The target is a NusG-like N-terminal domain-containing protein from Calditerrivibrio nitroreducens: MESFLNWYLIYTKVKKEDYLEQLLTEAGLEVLNPKIKKTKTVRNKKKEVIDPLFPCYLFVKADLNVHLRIISYTQGIRRLVGGSNPTIVPIEIIDTIKSRMVDGFIDTKSEEFKKGDTILIKDGPFKDFVGIFQEELDSKGRVSILLKTLALQPRITVDKDMIEKLHN

The starting design is a 70-residue minibinder: QNFYISEIQFLIYALRALILIAEREDMEDLDETNRRIKAAFAAQEQYLKQNPEDEDARKVYEALKRMFNQ

A model of the two together, with the target as the first chain:
Amino acid sequence: MESFLNWYLIYTKVKKEDYLEQLLTEAGLEVLNPKIKKTKTVRNKKKEVIDPLFPCYLFVKADLNVHLRIISYTQGIRRLVGGSNPTIVPIEIIDTIKSRMVDGFIDTKSEEFKKGDTILIKDGPFKDFVGIFQEELDSKGRVSILLKTLALQPRITVDKDMIEKLHN
Amino acid sequence: QNFYISEIQFLIYALRALILIAEREDMEDLDETNRRIKAAFAAQEQYLKQNPEDEDARKVYEALKRMFNQ
Repeated sequence: MESFLNWYLIYTKVKKEDYLEQLLTEAGLEVLNPKIKKTKTVRNKKKEVIDPLFPCYLFVKADLNVHLRIISYTQGIRRLVGGSNPTIVPIEIIDTIKSRMVDGFIDTKSEEFKKGDTILIKDGPFKDFVGIFQEELDSKGRVSILLKTLALQPRITVDKDMIEKLHN
Repeated sequence: QNFYISEIQFLIYALRALILIAEREDMEDLDETNRRIKAAFAAQEQYLKQNPEDEDARKVYEALKRMFNQ
């Protein structure tokens, strides 16, 4: 009989991801709890917050012949994703998530922008404007954008995290 | 004309869609979620036909396809 050692998703109660990560790790399971830094507007000020990449979900490497009981009865776990046919997360997905983590955070800004790429501005005074990526100006992520939706097509400078690539 | 999403953003989008579909928590959005994820897979498939050397994107695409076919 082969082992059912695989990566699975567990559905957790609200804001129990860190608690369950610690608890399951102490029980001997390998756990992945990827985080993302977000900018939120709180009382009209921008504030950086840290959230789970998948709120209420954890990845756990488990052998269901051994670990199903702890997964089923640990307070804070609602259930194994997929129920009676648990969803297996391929190792390639786990490896990809891990490869993009820096100090516990996912870097969603690692997408390469090329001159001429059509981009959408996600934030700031030009939110929702479409532009053309020109160049990255420094290692801190400032970029030059040619605003396509204005008649003069002015060049502006924004942070790379304020733009999103639009694909044809 | 080729449309694609970066491999990490495709992964995040597809996993969020898979979670919604697998848990059946939002029945009103399920048909739209299915349509959008099918379009995203089609776009990534077309991208990979044009860019067969992109091993990171191919690896993610094939792995997500396996998850959705479970």

All structures and outcomes here are computed predictions, with nothing measured experimentally.

The binder meets the target mainly through helices 1 and 3. On helix 1, Leu11, Ile12, Leu15 and Ile19 cover a hydrophobic patch including target Leu53, Phe54, Tyr57, Phe59 and Ile97, while helix 3 lies along target Pro90, Ile93 and Thr96. Binder Glu7, Glu23 and Arg66 form salt bridges with target Arg100, Arg79 and Glu92, respectively. Each candidate is compared with the template, the best design so far.

How do E7P, Q9E and I12Y alter predicted recognition of the target?

Result: Recognition worsens. Tyr12 adds target Phe54 to its Leu53 contact and Glu9 has no stable partner. Proline removes the salt bridge to target Arg100 and may distort helix 1, a plausible cost as the binder shifts.

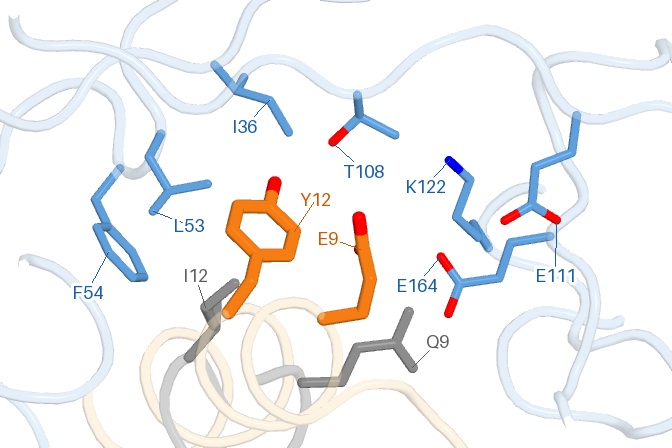
Q9E and I12Y with target Leu53, Phe54 and Glu111; old side chains are gray, new ones orange and target residues blue. In every panel, a dashed line is a polar contact in that particular model; some don't hold up in repeat predictions, and the text doesn't count them.

Is the Q1L, Q9L, A63S candidate predicted to bind better?

Result: No, comparably. Position 1 lets go of target Asn168, Leu9 gains target Thr108, and the small Ser63 keeps alanine's contacts with target Pro90 and Ile93.

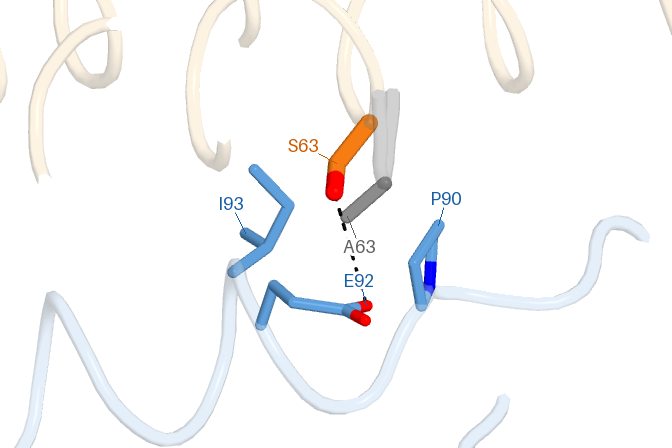
A63S with target Pro90, Glu92 and Ile93.

Are Y4R, E23K and V60P predicted to harm or help the complex?

Result: Very harmful. No reliable placement emerges, so the new contacts are unknown. Lysine facing target Arg79 and proline within helix 3 are both suspects, as is losing the tyrosine against target His167.

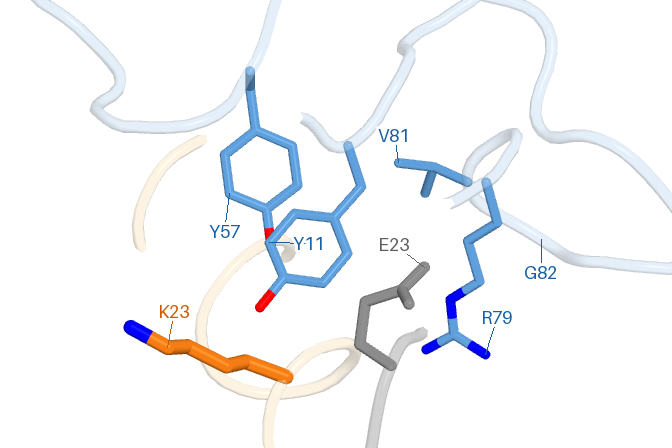
E23K overlaid on the earlier pose, with target Tyr57 and Arg79.

How does L15F alter predicted recognition?

Result: It is essentially unchanged. The larger ring keeps target Phe54 and Phe59 and adds Leu9 and Val89, but binder Met67 and Gln70 lose contacts, perhaps cancelling the gain.

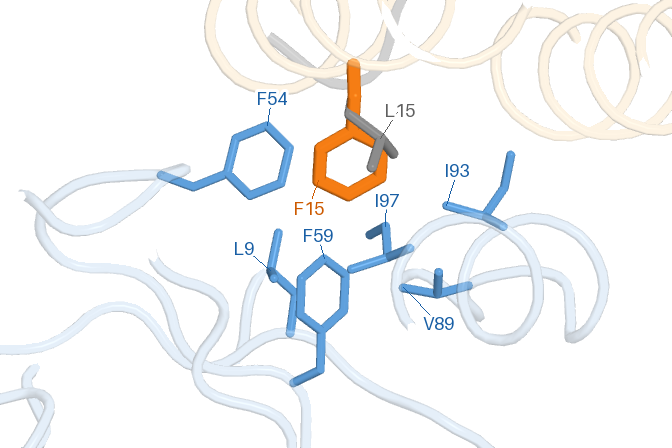
L15F with target Leu9, Phe54, Phe59 and Val89.

Is the I8V, L18V, E23K candidate expected to bind better?

Result: No, worse. Val8 still meets target Arg100, while Val18 loses a faint contact with target Thr87. Lys23 hydrogen-bonds to target Tyr57 in a shifted pose, but gives up the Arg79 salt bridge and the bond to the Gly82 backbone, probably the main loss.

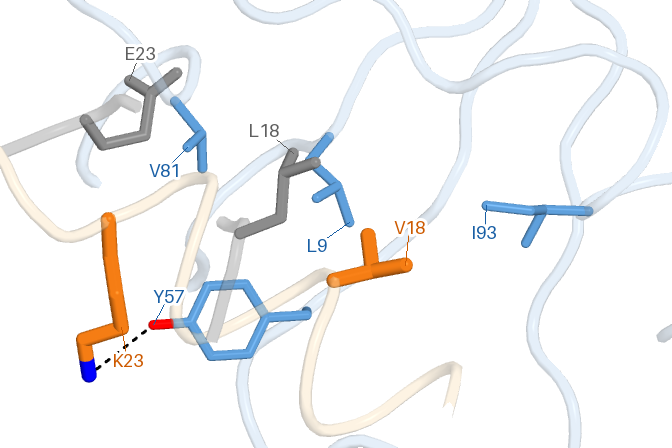
E23K and L18V with target Tyr57 and Val81, the old binder overlaid on the new pose.

Does N2H harm or help the modelled complex?

Result: Neither. Histidine, like asparagine, only grazes target His167 and Asn168, although binder Tyr4 gains a contact with the latter.

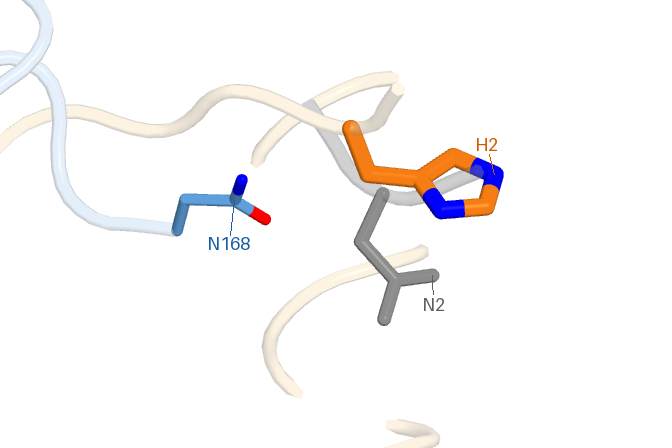
N2H with target Asn168.

What do I8V, E25D and A63S do to predicted recognition?

Result: It worsens sharply, leaving no trustworthy pose to explain why. Ser63 was tolerated earlier. Aspartate suits helices less well than glutamate, but the fault could lie in the combination.

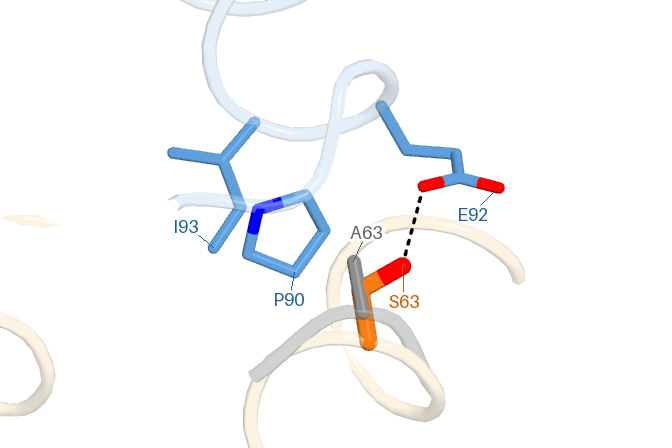
A63S with target Pro90, Glu92 and Ile93.

Is the L11I, E25R, R66E candidate predicted to be the better binder?

Result: No, about equal. Ile11 keeps leucine's contacts with target Ile93, Thr96 and Ile97. Glu66 forfeits the salt bridge to target Glu92, but Arg25 hydrogen-bonds to target Tyr11 and the shifted Ile8 reaches target Ile97 and Ile106, which may compensate.

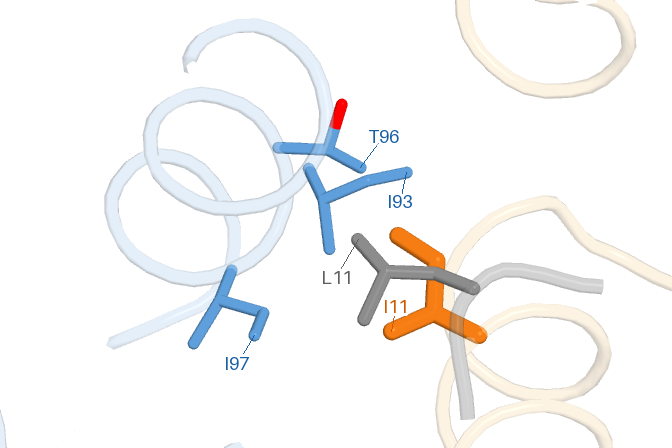
L11I with target Ile93, Thr96 and Ile97.

Is N2Y expected to be harmful or helpful?

Result: Roughly neutral. The pose moves, yet tyrosine merely brushes target Asn168, suggesting that this loop position contributes little.

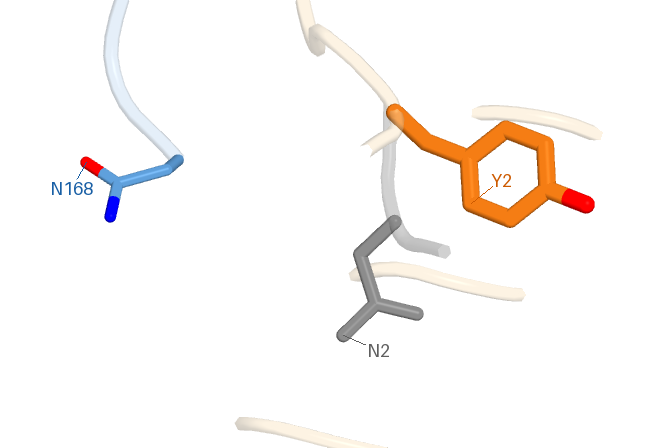
N2Y with target Asn168.

How do I8V, L18Y and Q46I change predicted recognition?

Result: Recognition improves, and this candidate becomes the template. Val8 retains target Arg100, and Ile46 on helix 2 has no stable target contact. Where leucine only skimmed target Thr87, Tyr18 rests against it and hydrogen-bonds to it. That is the likeliest gain, though it is not tested alone.

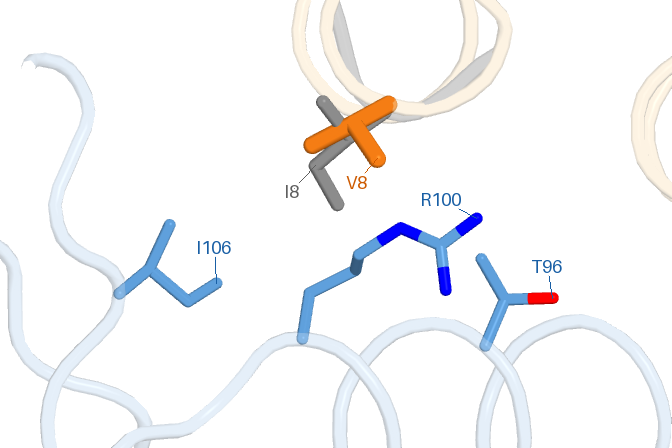
I8V with target Thr96, Arg100 and Ile106.

Is the S6I candidate predicted to bind better?

Result: No, worse. Only a faint contact with target Glu111 disappears, which hardly explains the decline. Serine just before helix 1 may cap it in a way isoleucine cannot.

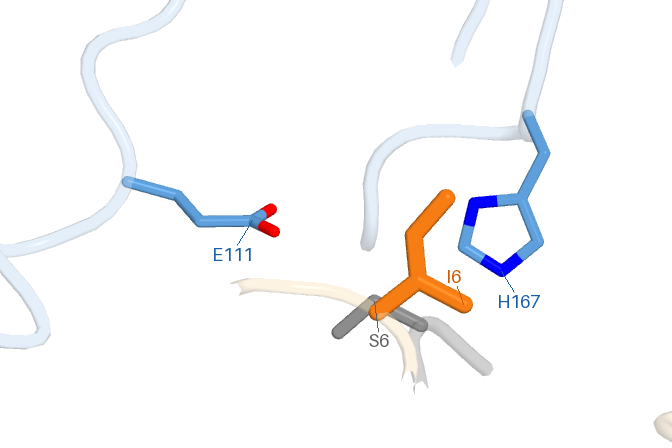
S6I with target Glu111 and His167.

Do F3P, E7P and R16I harm or help the predicted complex?

Result: They harm it greatly. Neither proline holds the target, and the salt bridge to target Arg100 goes again. Ile16 keeps target Phe54 but cannot supply arginine's hydrogen bond to the Leu53 backbone. Binder Leu11 and Leu15 also lose contacts, suggesting that helix 1 is unseated.

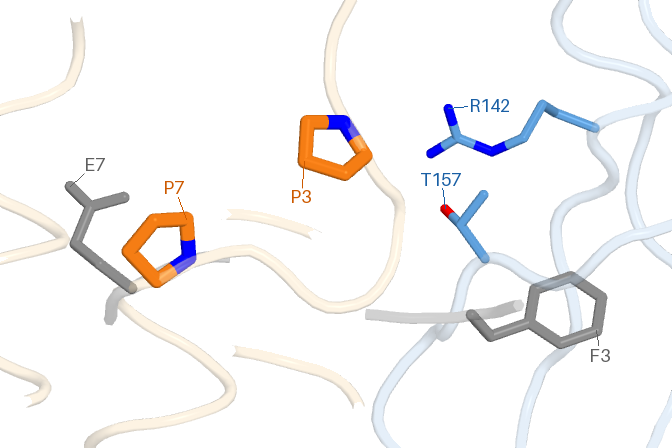
F3P and E7P with target Arg142 and Thr157, the old binder overlaid on the new pose.

How does I12R affect predicted recognition?

Result: Recognition becomes much worse. Arg12 lies against target Leu53 and Phe54 and bonds to the Leu53 backbone, while binder Arg16 loses its bond there. The new positive charge sits near target Lys38, and repulsion may explain the decline and the shifted pose.

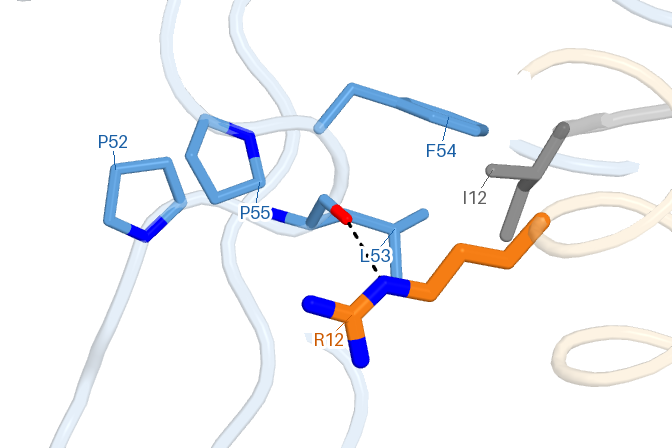
I12R with target Pro52, Leu53 and Phe54.

Is the M67F candidate expected to be the better binder?

Result: No, worse. Phenylalanine on helix 3 adds target Ile88, Val89 and Ile93 to methionine's Thr87 and Pro90. The binder moves, however, so the rigid ring may fit less well despite touching more.

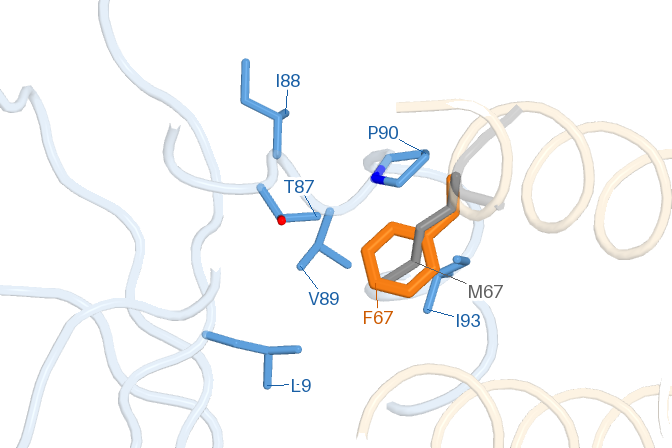
M67F with target Thr87, Val89, Pro90 and Ile93, the old binder overlaid on the new pose.

Are D26L, N34D and A43L predicted to be harmful or helpful?

Result: Very helpful, and all three pass into the new template. Leu26 and Asp34 have no stable target contacts, and Leu43 on helix 2 just reaches target Leu120, Asp128 and Val130. The binder resettles: Tyr18 gains target Leu9, Val81 and a hydrogen bond to the Thr87 backbone, while binder Val8, Leu11 and Arg16 each lose a contact. The benefit may be indirect, and no single mutation can claim it.

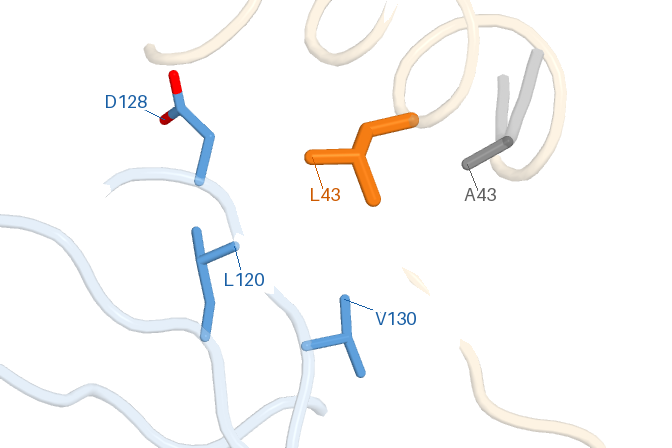
A43L with target Leu120, Asp128 and Val130, the old binder overlaid on the new pose.

How do L15E, D54W and D56L alter predicted recognition?

Result: It deteriorates sharply. Glu15 loses target Phe59 and puts a charge in the hydrophobic patch, probably at high cost. Trp54 lies against target Thr96 and Arg100 but sacrifices a salt bridge to the latter, and Leu56 loosens the contact with Thr96.

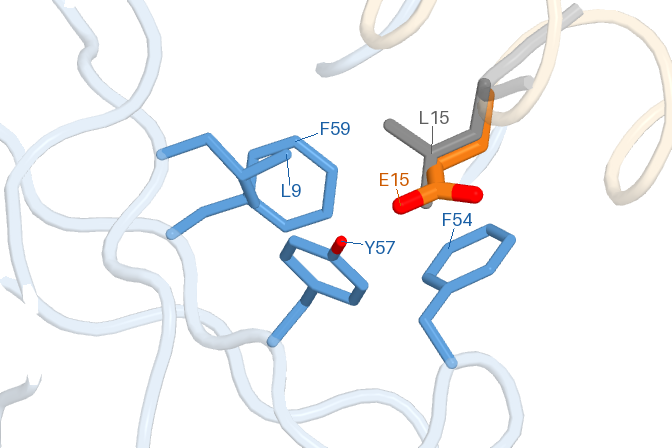
L15E with target Leu9, Phe54, Tyr57 and Phe59.

Is I12R predicted to improve binding on the present template?

Result: Yes, and it is carried forward. Isoleucine touched target Leu53; arginine again adds Phe54 and the Leu53 backbone bond, but now also forms a salt bridge with target Glu164. The resettled pose apparently offers an acidic partner where the earlier one offered a like charge.

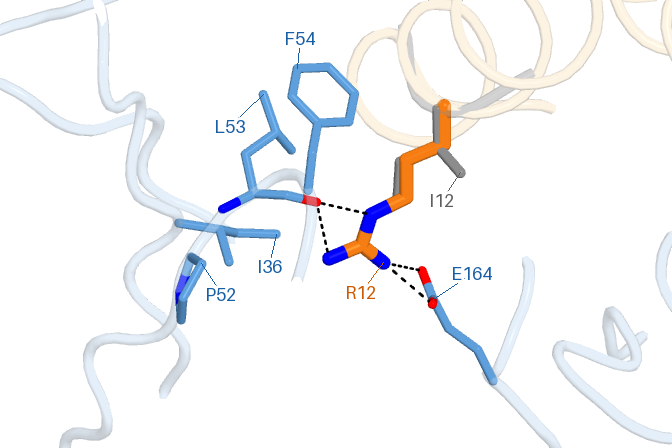
I12R with target Leu53, Phe54 and Glu164.

Does L26S harm or help the modelled complex?

Result: Neither. A light touch on target Gly82 and Gly83 vanishes, and binder Ile5 and Glu23 each lose a contact. Leucine itself therefore seems dispensable here.

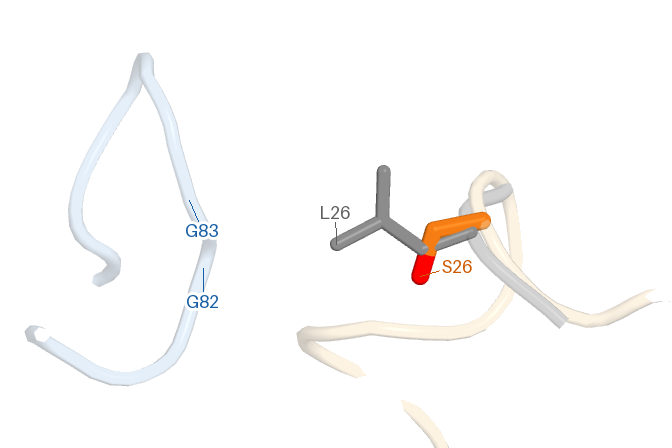
L26S with target Gly82 and Gly83.

What do L11A, R12E and L43A do to predicted recognition?

Result: It worsens greatly. Ala11 trades target Ile97 for Phe54, and Ala43 no longer reaches target Val130. Glu12 loses the backbone bond and the salt bridge to target Glu164, which it probably repels. The binder's N-terminal loop also loses contacts, and the blame cannot be divided.

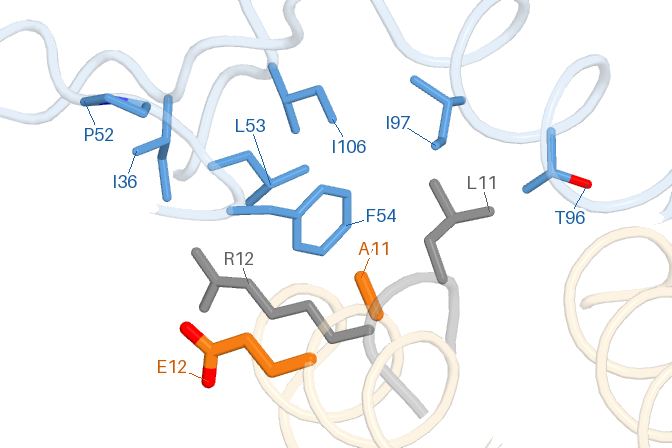
R12E and L11A with target Leu53, Phe54 and Ile97.

The best design overall carries I8V, I12R, L18Y, D26L, N34D, A43L and Q46I, and is predicted to bind far better than the start: QNFYISEVQFLRYALRAYILIAERELMEDLDETDRRIKAAFALQEIYLKQNPEDEDARKVYEALKRMFNQ

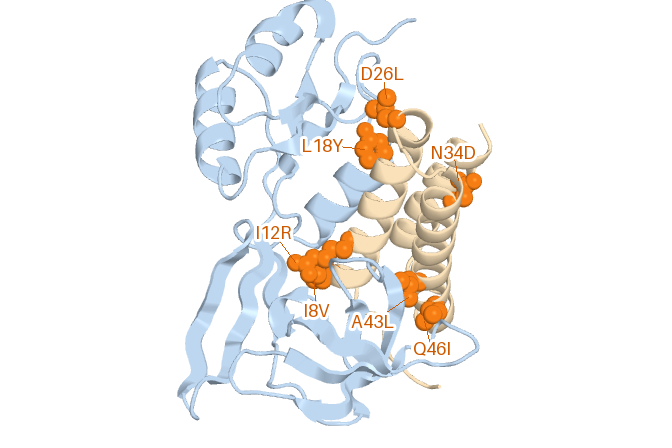
The whole final complex, with the target pale blue, the binder pale orange and side chains that differ from the start as orange spheres.

The predictions favor a hydrophobic face on helix 1: leucine or isoleucine at 11 against target Ile97, leucine or phenylalanine at 15 against target Phe54 and Phe59, and Ile19 beside target Tyr57. Tyr18 adds a ring against target Leu9 and Val81 and a hydrogen bond to the Thr87 backbone. Binder Val60, Ala63 and Leu64 cover the stretch from target Pro90 to Thr96, and Leu43 reaches target Val130.

Around this core, they favor matched charges: binder Glu7 and Asp54 for target Arg100, Glu23 for target Arg79, and arginine at 12 provided the pose brings it to target Glu164. Binder positions 2 and 26 appear tolerant. They disfavor isoleucine at 6 and phenylalanine at 67 and, on evidence from combined mutations only, proline in the contacting helices, lysine at 23, and glutamate at 12 or 15.